Engineer: The target is the toxin CcdB from Burkholderiales genera incertae sedis: MARYDVYANPSVRERPHTPFLLDVQNDFIDAIGSRVVIPLRSAADFGPPALRLNPVIEVDGLEYVLDTAALGAIVRSELRQPLANLRIHQPLIAEALDALFGAY

The starting nanobody, numbered sequentially rather than by an antibody scheme, is: QVQLVESGGGSVQAGGSLRLSCAASGSLSGIQQVGWYRQAPGKQRELVAAITSGGSPGYADFVKGRFTISRDNAKNTVYLQMNSLKPEDTAVYYCKALEIIASGKLEIYNYWGQGTQVTVSS

Modelled complex:
């Protein structure tokens, strides 16, 4: 597992609204039993986005909204095979994290 | 509302260079990013490079420093400088702009260019 890996949400109940989780944890921090993840939300029912905070990111040709303020930790054992990696979108993800934490 | 026109494709020998241009007509104020995609025969379309509205670039791992994406806001044009070209870079290259309108519910619009052929011979 690596930073920017995308996982199916292990909660089947949540998947219609939140199909994926994006790993944003620094790869250097790999000894702890959890990963910091951000939900990737279905765009159709996402509320009013804050554009820098909530970028739209493509996963396998479909668009999802990064719900950056809903970041949280998940136990590593709940994350299975990654479905994709979003390193190419690192600039959007970094801008969202900066918007959340005030690095602007 | 945004129209994209690619240019700069052509044939080149391995090790050569090409510069692709994606000229946009219309306003880019709602554009989150512009990306270059490629599709070789029999393969799925893949993202090569993208640049945010703020000018920050991202690259696919297979690029390995050979390509550079940039933008010229005065010309509403995004460039892909492709150096050290290999036969496996042969594909149709497309630009795509993603517009987000968030004045109420989220609206997402994708605009594609017509594509430009890049052929790299050994």
């Amino acid at each position: 597992m690596a930073r920017y890996d995308v996982y199916a949400n292990p909660s089947v109940r949540e998947r219609p609204h939140t199909p994926f989780l994006l790993d944003v944890q620094n790869d250097f921090i790999d000894a702890i039993g959890s990963r910091v993840v951000i939900p990737l939300r279905s765009a159709a029912d996402f509320g009013p986005p804050a554009l820098r905070l909530n970028p739209v990111i493509e996963v396998d040709g479909l668009e999802y909204v990064l719900d950056t303020a809903a970041l949280g930790a998940i136990v590593r054992s709940e994350l299975r095979q990654p479905l994709a990696n979003l390193r190419i979108h690192q600039p959007l993800i970094a801008e969202a994290l900066d918007a959340l934490f005030g690095a602007y | 509302q945004v129209q994209l026109v690619e240019s700069g494709g052509g044939s080149v020998q391995a090790g050569g260079s090409l510069r692709l241009s994606c000229a946009a007509s219309g306003s880019l104020s709602g554009i989150q990013q512009v990306g270059w995609y490629r599709q070789a025969p029999g393969k799925q379309r893949e993202l090569v490079a993208a640049i945010t509205s703020g000018g920050s670039p991202g690259y696919a791992d297979f690029v390995k420093g050979r390509f550079t994406i940039s933008r010229d806001n005065a010309k509403n044009t995004v460039y892909l400088q492709m150096n050290s070209l290999k036969p496996e870079d042969t594909a149709v290259y497309y630009c795509k702009a993603l517009e987000i309108i968030a004045s109420g519910k989220l609206e997402i619009y994708n605009y594609w260019g017509q594509g430009t052929q890049v052929t790299v011979s050994s």

Analyst: Every structure and binding outcome here is a computed prediction, with no experimental measurement behind it.

Engineer: In the binder's CDR3, Leu106 rests on target Ala43 and Pro49, and Ile108 on target Val56 and Glu63. Which way does p.Leu106Val/p.Ile108Leu push predicted binding?

Analyst: Downward, so the start remains the baseline. Leu108 keeps the same partners, but Val106 loses target Ala43, perhaps because it is too short.

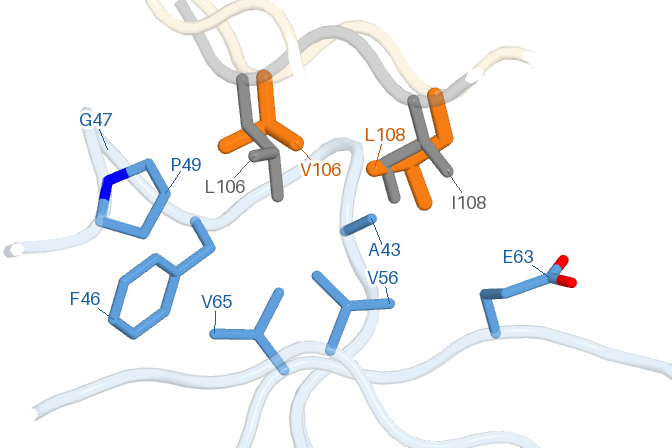
p.Leu106Val/p.Ile108Leu near target Ala43, Pro49, Val56 and Glu63, with old side chains gray, new ones orange and target residues blue. Here and below, any dashes link polar atoms that lie close in one sampled model; the discussion ignores those that don't recur across predictions.

Engineer: CDR3's Leu98 lies against target Val56, and Gly104 grazes target Pro48. Would you expect p.Leu98Pro/p.Gly104Asn to loosen the hold?

Analyst: Yes, sharply, in the prediction. Both keep their partners, but binder Ile100 leaves target Val56 and binder Ala102 leaves target Pro49. Proline's constrained backbone may distort the loop.

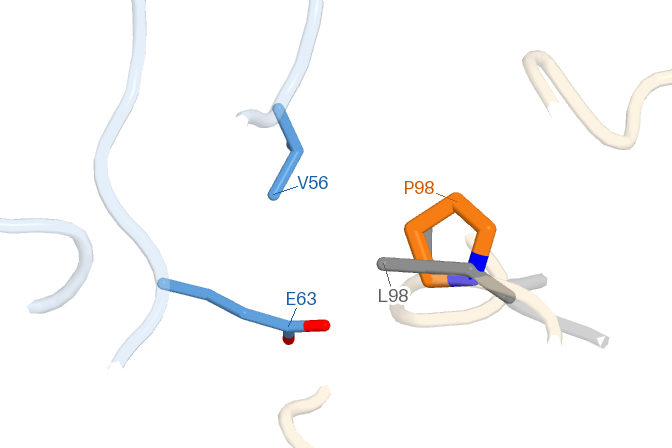
p.Leu98Pro beside target Val56 and Glu63.

Engineer: CDR3's Ala102 shares target Pro49 with Leu106. Assess whether p.Ala102Gln/p.Leu106Tyr damages binding.

Analyst: It doesn't; predicted binding is about stable, and the baseline stays. Gln102 adds target Leu51, while Tyr106 spreads over target Phe46, Pro49, Leu51, Val56 and Val65 and hydrogen-bonds to the Asn54 backbone. There is apparently room here, but the extra contact brings no clear gain.

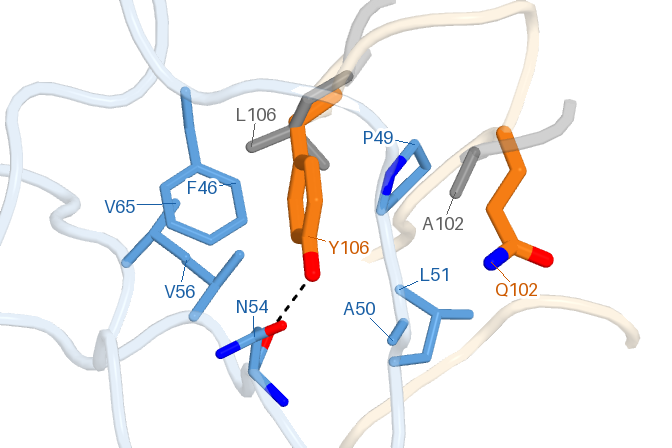
p.Ala102Gln/p.Leu106Tyr among target Phe46, Pro49, Leu51, Asn54 and Val65.

Engineer: In CDR2, Gly58 brushes target Ile88 and Pro91, and Tyr59 brushes Ile88. Ile108 still meets target Val56 and Glu63. Is the effect of p.Gly58Val/p.Tyr59Lys/p.Ile108Phe on affinity positive, negative or null?

Analyst: Strongly negative, as modelled. No reliable docking emerges, so there are no contacts to interpret, though crowding by valine or phenylalanine is plausible.

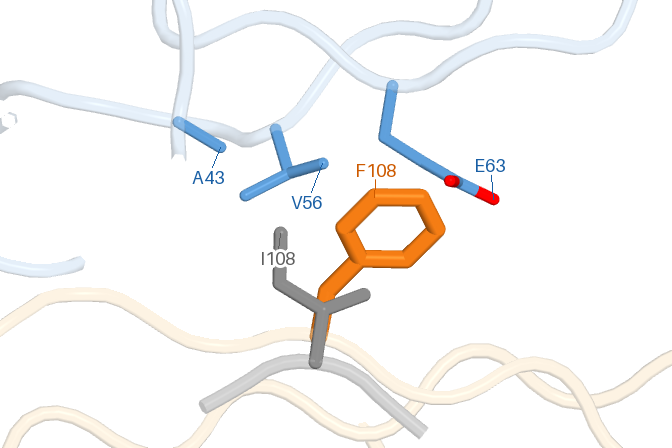
p.Ile108Phe overlaid on the baseline pose, near target Ala43, Val56 and Glu63.

Engineer: CDR2's Gly54 has no regular partner, Tyr59 skims target Ile88, and CDR3's Ile100 covers target Leu51 and Val56. Where does p.Gly54Arg/p.Tyr59Thr/p.Ile100Val send binding?

Analyst: Upward in the prediction, making this the baseline. Thr59 and Val100 keep their predecessors' contacts. Arg54 lies against target Glu95, albeit near the like charge of target Arg52, and binder Ser56 gains a hydrogen bond to Glu95. Better engagement of that glutamate may help, but no change is isolated.

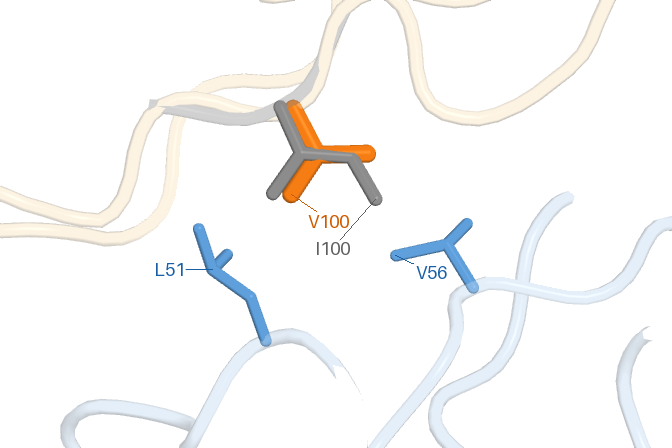
p.Ile100Val beside target Leu51 and Val56.

Engineer: CDR2's Ser56 also touches target Pro91, while Gly58 and Thr59 only skim target Ile88. Would p.Ser56Tyr/p.Gly58Ile/p.Thr59Val weaken the grip?

Analyst: Yes, the computed grip is far weaker. Tyr56 and Ile58 press on the target helix around Pro91, but the hydrogen bonds to target Glu95 from binder positions 52 and 56 disappear. The added bulk probably displaces binder Thr52.

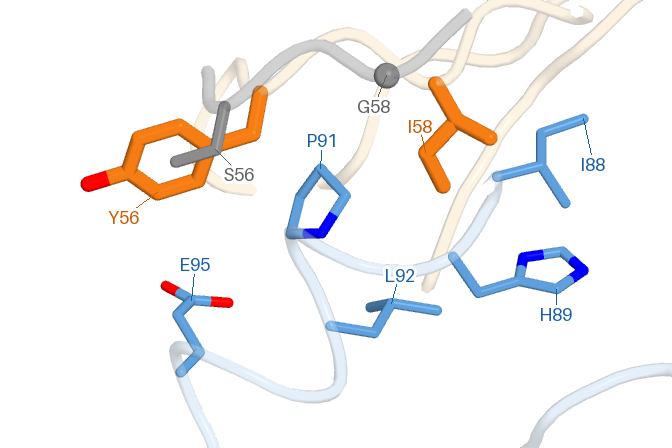
p.Ser56Tyr/p.Gly58Ile against target Ile88, Pro91, Leu92 and Glu95.

Engineer: Gly104 is at the fringe of target Pro48, and Leu106 sits on target Ala43 and Pro49. Does p.Gly104Arg/p.Leu106Pro harm binding?

Analyst: It doesn't; predicted binding improves, and this becomes the baseline. Pro106 nestles against target Phe46, Pro49 and Val65, while Arg104 only brushes that loop. The proline ring may suit this hydrophobic patch and stiffen CDR3, though arginine could contribute.

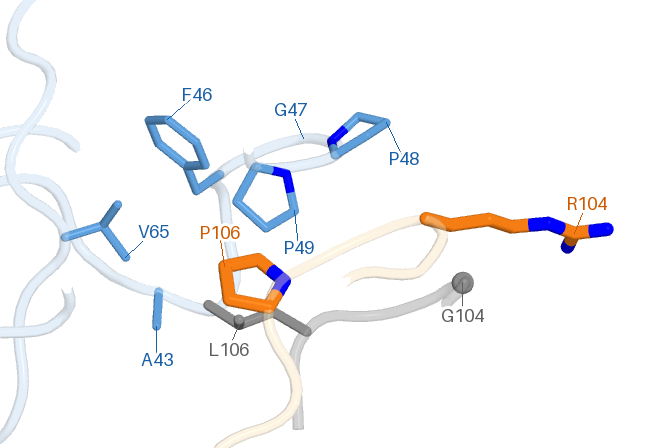
p.Gly104Arg/p.Leu106Pro near target Phe46, Pro48, Pro49 and Val65.

Engineer: CDR2's Ser53 and CDR3's Glu107 lack steady partners, and CDR3's Ser103 grazes target Pro48 and Pro49. What is the effect of p.Ser53Asn/p.Ser103Gly/p.Glu107Gln on affinity?

Analyst: Essentially null in the prediction, so the baseline stands. All remain peripheral, which probably explains the tolerance.

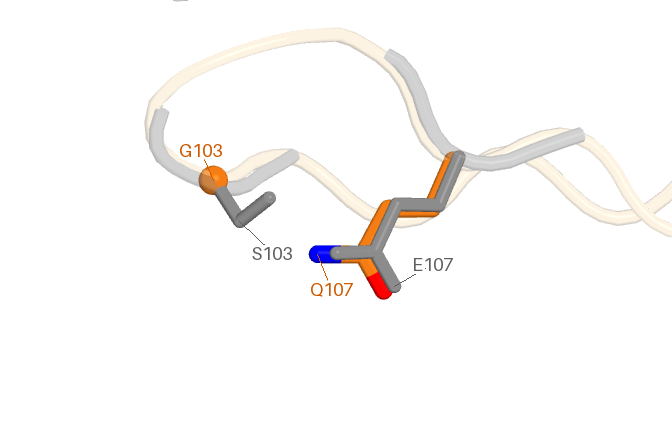
p.Ser103Gly/p.Glu107Gln, with no target residue close enough to draw.

Engineer: Ser56 bonds to target Glu95, Pro106 occupies the target's Phe46 patch, and Ile108 meets target Val56 and Glu63. In which direction does p.Ser56Arg/p.Pro106Thr/p.Ile108Leu move predicted binding?

Analyst: Steeply downward. Arg56 forms salt bridges with target Glu95 and Asp98, Thr106 hydrogen-bonds to the target backbone at Phe46 and Gly47, and Leu108 keeps its partners. However, packing on target Phe46 and Val65 is lost, and exposed polar bonds, which compete with water, may not compensate.

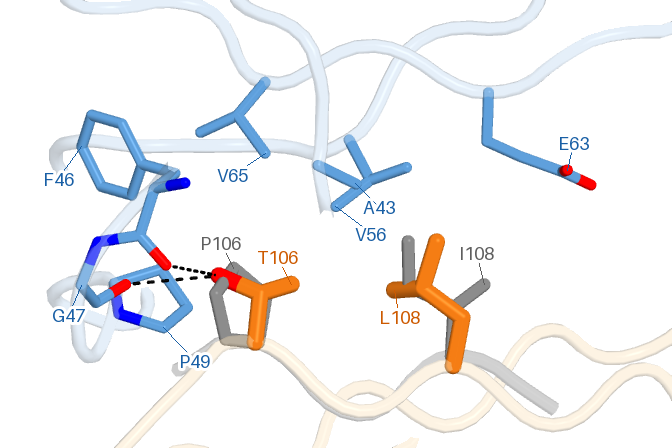
p.Pro106Thr/p.Ile108Leu near target Phe46, Gly47, Val56, Glu63 and Val65.

Engineer: CDR3's Lys96 forms a salt bridge with target Glu58, and Ala102 now touches target Pro49 and Leu51. Would you expect p.Lys96Phe/p.Ala102Leu to loosen the hold?

Analyst: Yes, the modelled hold loosens greatly. Leu102 retains its partners, but Phe96 finds none, and binder Val100 leaves target Leu51. The missing salt bridge is the likeliest cause.

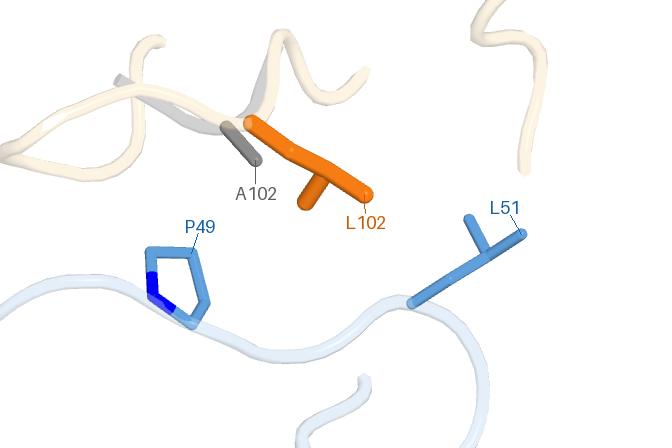
p.Ala102Leu beside target Pro49 and Leu51.

Engineer: Leu98 rests on target Val56, Ser103 skirts target Pro48 and Pro49, and Pro106 covers target Phe46, Pro49 and Val65. Assess whether p.Leu98Phe/p.Ser103Met/p.Pro106Glu damages binding.

Analyst: It does; predicted binding suffers badly. Phe98 adds target Glu63 and Met103 stays marginal, but Glu106 loses steady contact, and binder Val100 and Ala102 leave target Leu51. A carboxylate probably suits that nonpolar surface poorly.

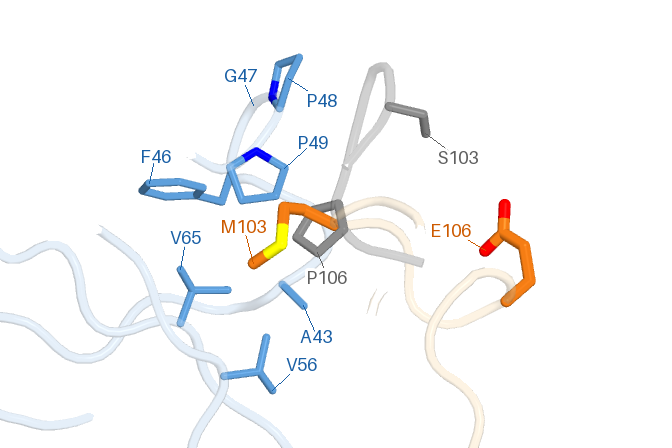
p.Ser103Met/p.Pro106Glu near target Phe46, Pro48, Pro49 and Val65, with the old binder overlaid on the new pose.

Engineer: CDR2's Thr52 contacts target Pro91 and Leu92 and hydrogen-bonds to Glu95. Thr59 grazes target Ile88, and Val100 covers target Leu51 and Val56. Is p.Thr52Asn/p.Thr59Asn/p.Val100Thr positive, negative or null for affinity?

Analyst: Heavily negative, as computed. Asn52 keeps only target Pro91, Thr100 loses target Leu51, and the bridge from binder Lys96 to target Glu58 breaks. Binder Arg54 gains a bridge to target Glu95, apparently too little to offset this.

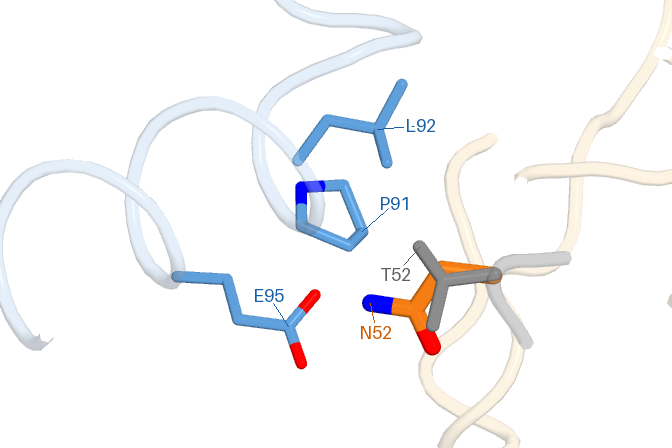
p.Thr52Asn facing target Pro91, Leu92 and Glu95.

Engineer: CDR1's Gln32 lies against target Pro55, Val56 and Leu92, hydrogen-bonding to the Val56 backbone. CDR2's Pro57 brushes target Pro91, and Leu98 meets target Val56. Which way does p.Gln32Arg/p.Pro57Leu/p.Leu98Met push binding?

Analyst: Far downward in the prediction. Leu57 and Met98 keep the old contacts, but Arg32 touches only target Leu51. Losing glutamine's backbone bond plausibly removes an anchor.

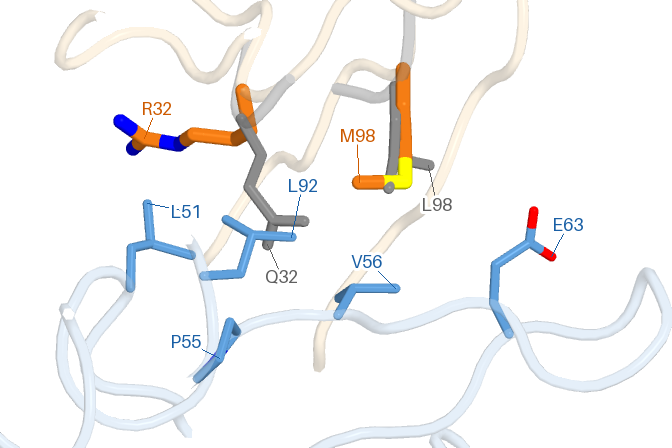
p.Gln32Arg/p.Leu98Met near target Leu51, Pro55, Val56 and Leu92.

Engineer: Thr52 sits on the target helix at Pro91, Leu92 and Glu95. Ala102 and Pro106 share target Pro49, also reaching Leu51 and Phe46, respectively. Would p.Thr52Ser/p.Ala102Pro/p.Pro106Met slacken the hold?

Analyst: Yes, the predicted hold loosens. Ser52 keeps the hydrogen bond but loses the packing, suggesting threonine's methyl matters. Pro102 also loses target Pro49, and Met106 trades target Phe46 for Val56, so the cost may be shared.

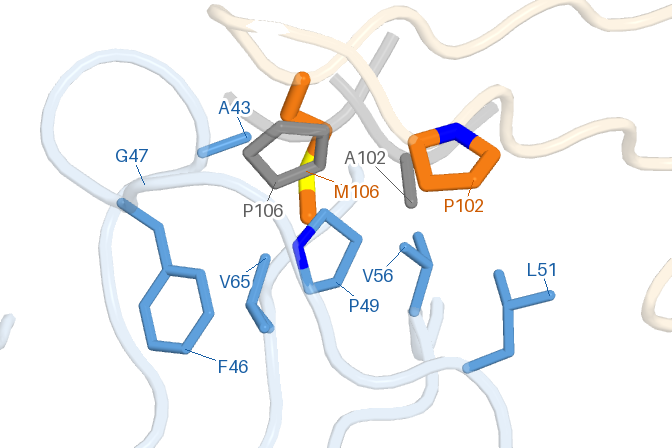
p.Ala102Pro/p.Pro106Met near target Phe46, Pro49, Leu51 and Val56.

Engineer: Gln32 bonds to the target's Val56 backbone, and Thr52 and Ser56 to target Glu95. Does p.Gln32Lys/p.Thr52Ala/p.Ser56Lys hurt binding?

Analyst: It does, severely, in the prediction, and no trustworthy pose remains. Replacing these hydrogen-bonding groups together may unseat the binder, though contacts cannot confirm it.

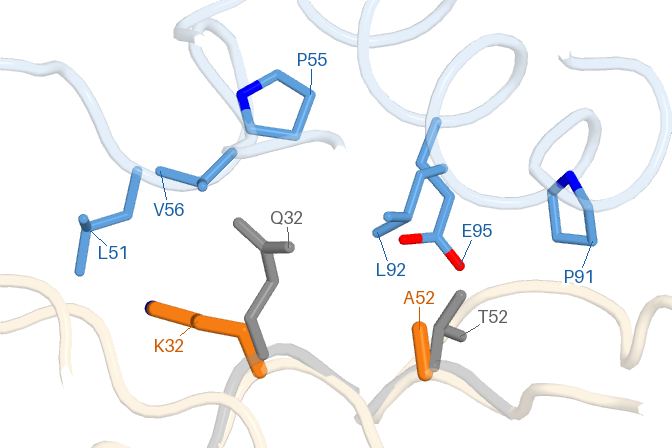
p.Gln32Lys/p.Thr52Ala overlaid on the baseline pose, near target Pro55, Val56, Leu92 and Glu95.

Engineer: Gly58 lightly touches target Ile88 and Pro91, and Leu98 leans on target Val56. What is the effect of p.Gly58Asn/p.Leu98Phe on affinity?

Analyst: Negative, as modelled. Asn58 hydrogen-bonds to the target backbone at Arg87 and Ile88, and Phe98 again adds target Glu63. These gains don't explain the decline; hidden strain is one possibility.

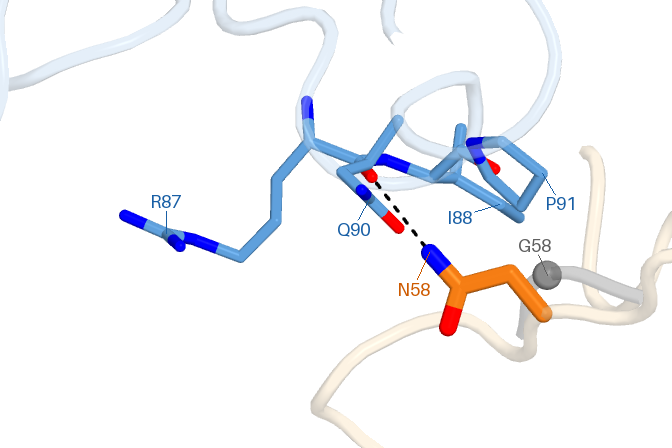
p.Gly58Asn beside target Arg87, Ile88 and Pro91.

Engineer: CDR1's Gln33 rests on target Leu92, Ser56 meets target Pro91 and Glu95, and Ser103 skims target Pro48 and Pro49. Where does p.Gln33Thr/p.Ser56Asn/p.Ser103Gly take predicted binding?

Analyst: Upward, giving a new baseline. Thr33 eases off target Leu92, Asn56 keeps the bond to target Glu95 without packing on Pro91, and Gly103 stays peripheral. The contacts offer no clear explanation. Gly103 also appeared in a neutral design, hinting that the other changes matter more.

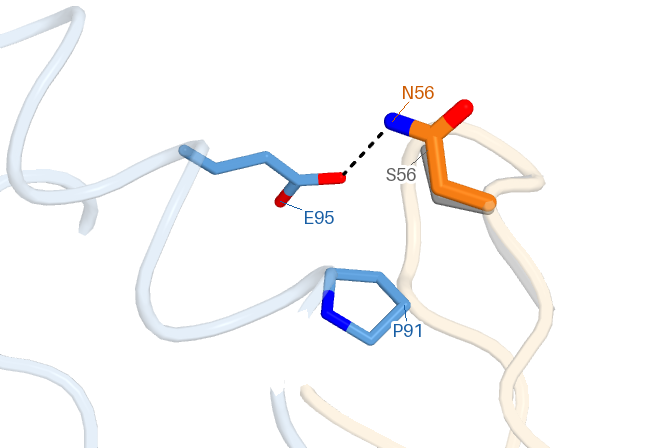
p.Ser56Asn beside target Pro91 and Glu95.

Engineer: Lys96 pairs with target Glu58, Ala102 touches target Pro49 and Leu51, and Ile108 meets target Val56 and Glu63. Would you expect p.Lys96Tyr/p.Ala102Trp/p.Ile108Asp to loosen the hold?

Analyst: Yes, drastically, with no dependable pose predicted. Removing the lysine's charge, adding a bulky ring and placing an acid near target Glu63 could each contribute.

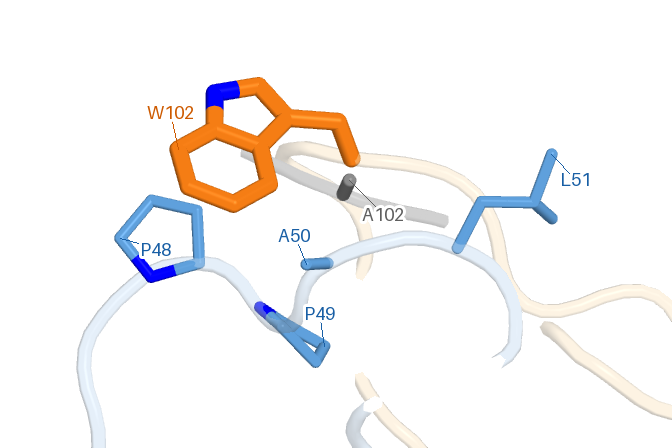
p.Ala102Trp near target Pro48, Pro49, Ala50 and Leu51.

Engineer: Which design is best overall?

Analyst: The baseline carrying p.Gln33Thr/p.Gly54Arg/p.Ser56Asn/p.Tyr59Thr/p.Ile100Val/p.Ser103Gly/p.Gly104Arg/p.Leu106Pro. It has a confidently modelled interface and is predicted to bind far better than the start.

Its sequence is: QVQLVESGGGSVQAGGSLRLSCAASGSLSGIQTVGWYRQAPGKQRELVAAITSRGNPGTADFVKGRFTISRDNAKNTVYLQMNSLKPEDTAVYYCKALEVIAGRKPEIYNYWGQGTQVTVSS

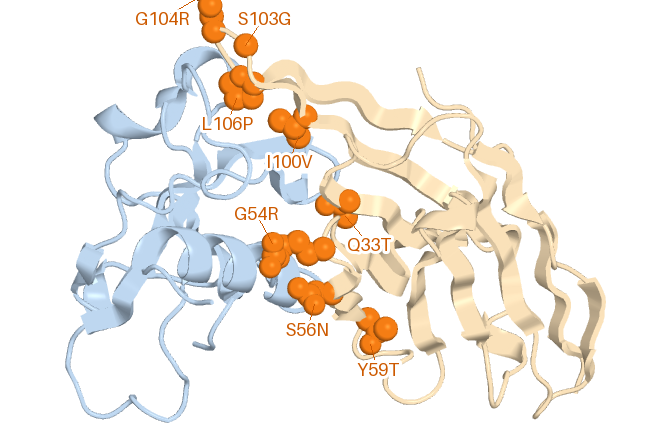
The final complex, with the target pale blue, the binder pale orange and changed side chains as orange spheres.

Engineer: What does this target want from a binder?

Analyst: The changes came in groups, so individual preferences are inferences. The predictions favor nonpolar CDR3 side chains, Leu98, Val100, Ala102, Pro106 and Ile108, over the surface formed by target Phe46, Pro49, Leu51, Val56 and Val65.

They also favor well-placed polar anchors: binder Gln32 on the target's Val56 backbone, Lys96 against target Glu58, and compact Thr52 and Asn56 at target Glu95, with Arg54 alongside. Binder Tyr37, Asp61 and Asn110 add bonds to target Glu58, Arg87 and Glu63, respectively, and binder Leu47 rests on target Ile88.

Designs fare worse when they replace binder Gln32, Thr52, Gly58, Lys96, Leu98 or Ile108, put a large residue at 56, or put threonine or glutamate at 106. Extra contacts alone are no sign of tighter predicted binding, especially when an existing anchor is lost.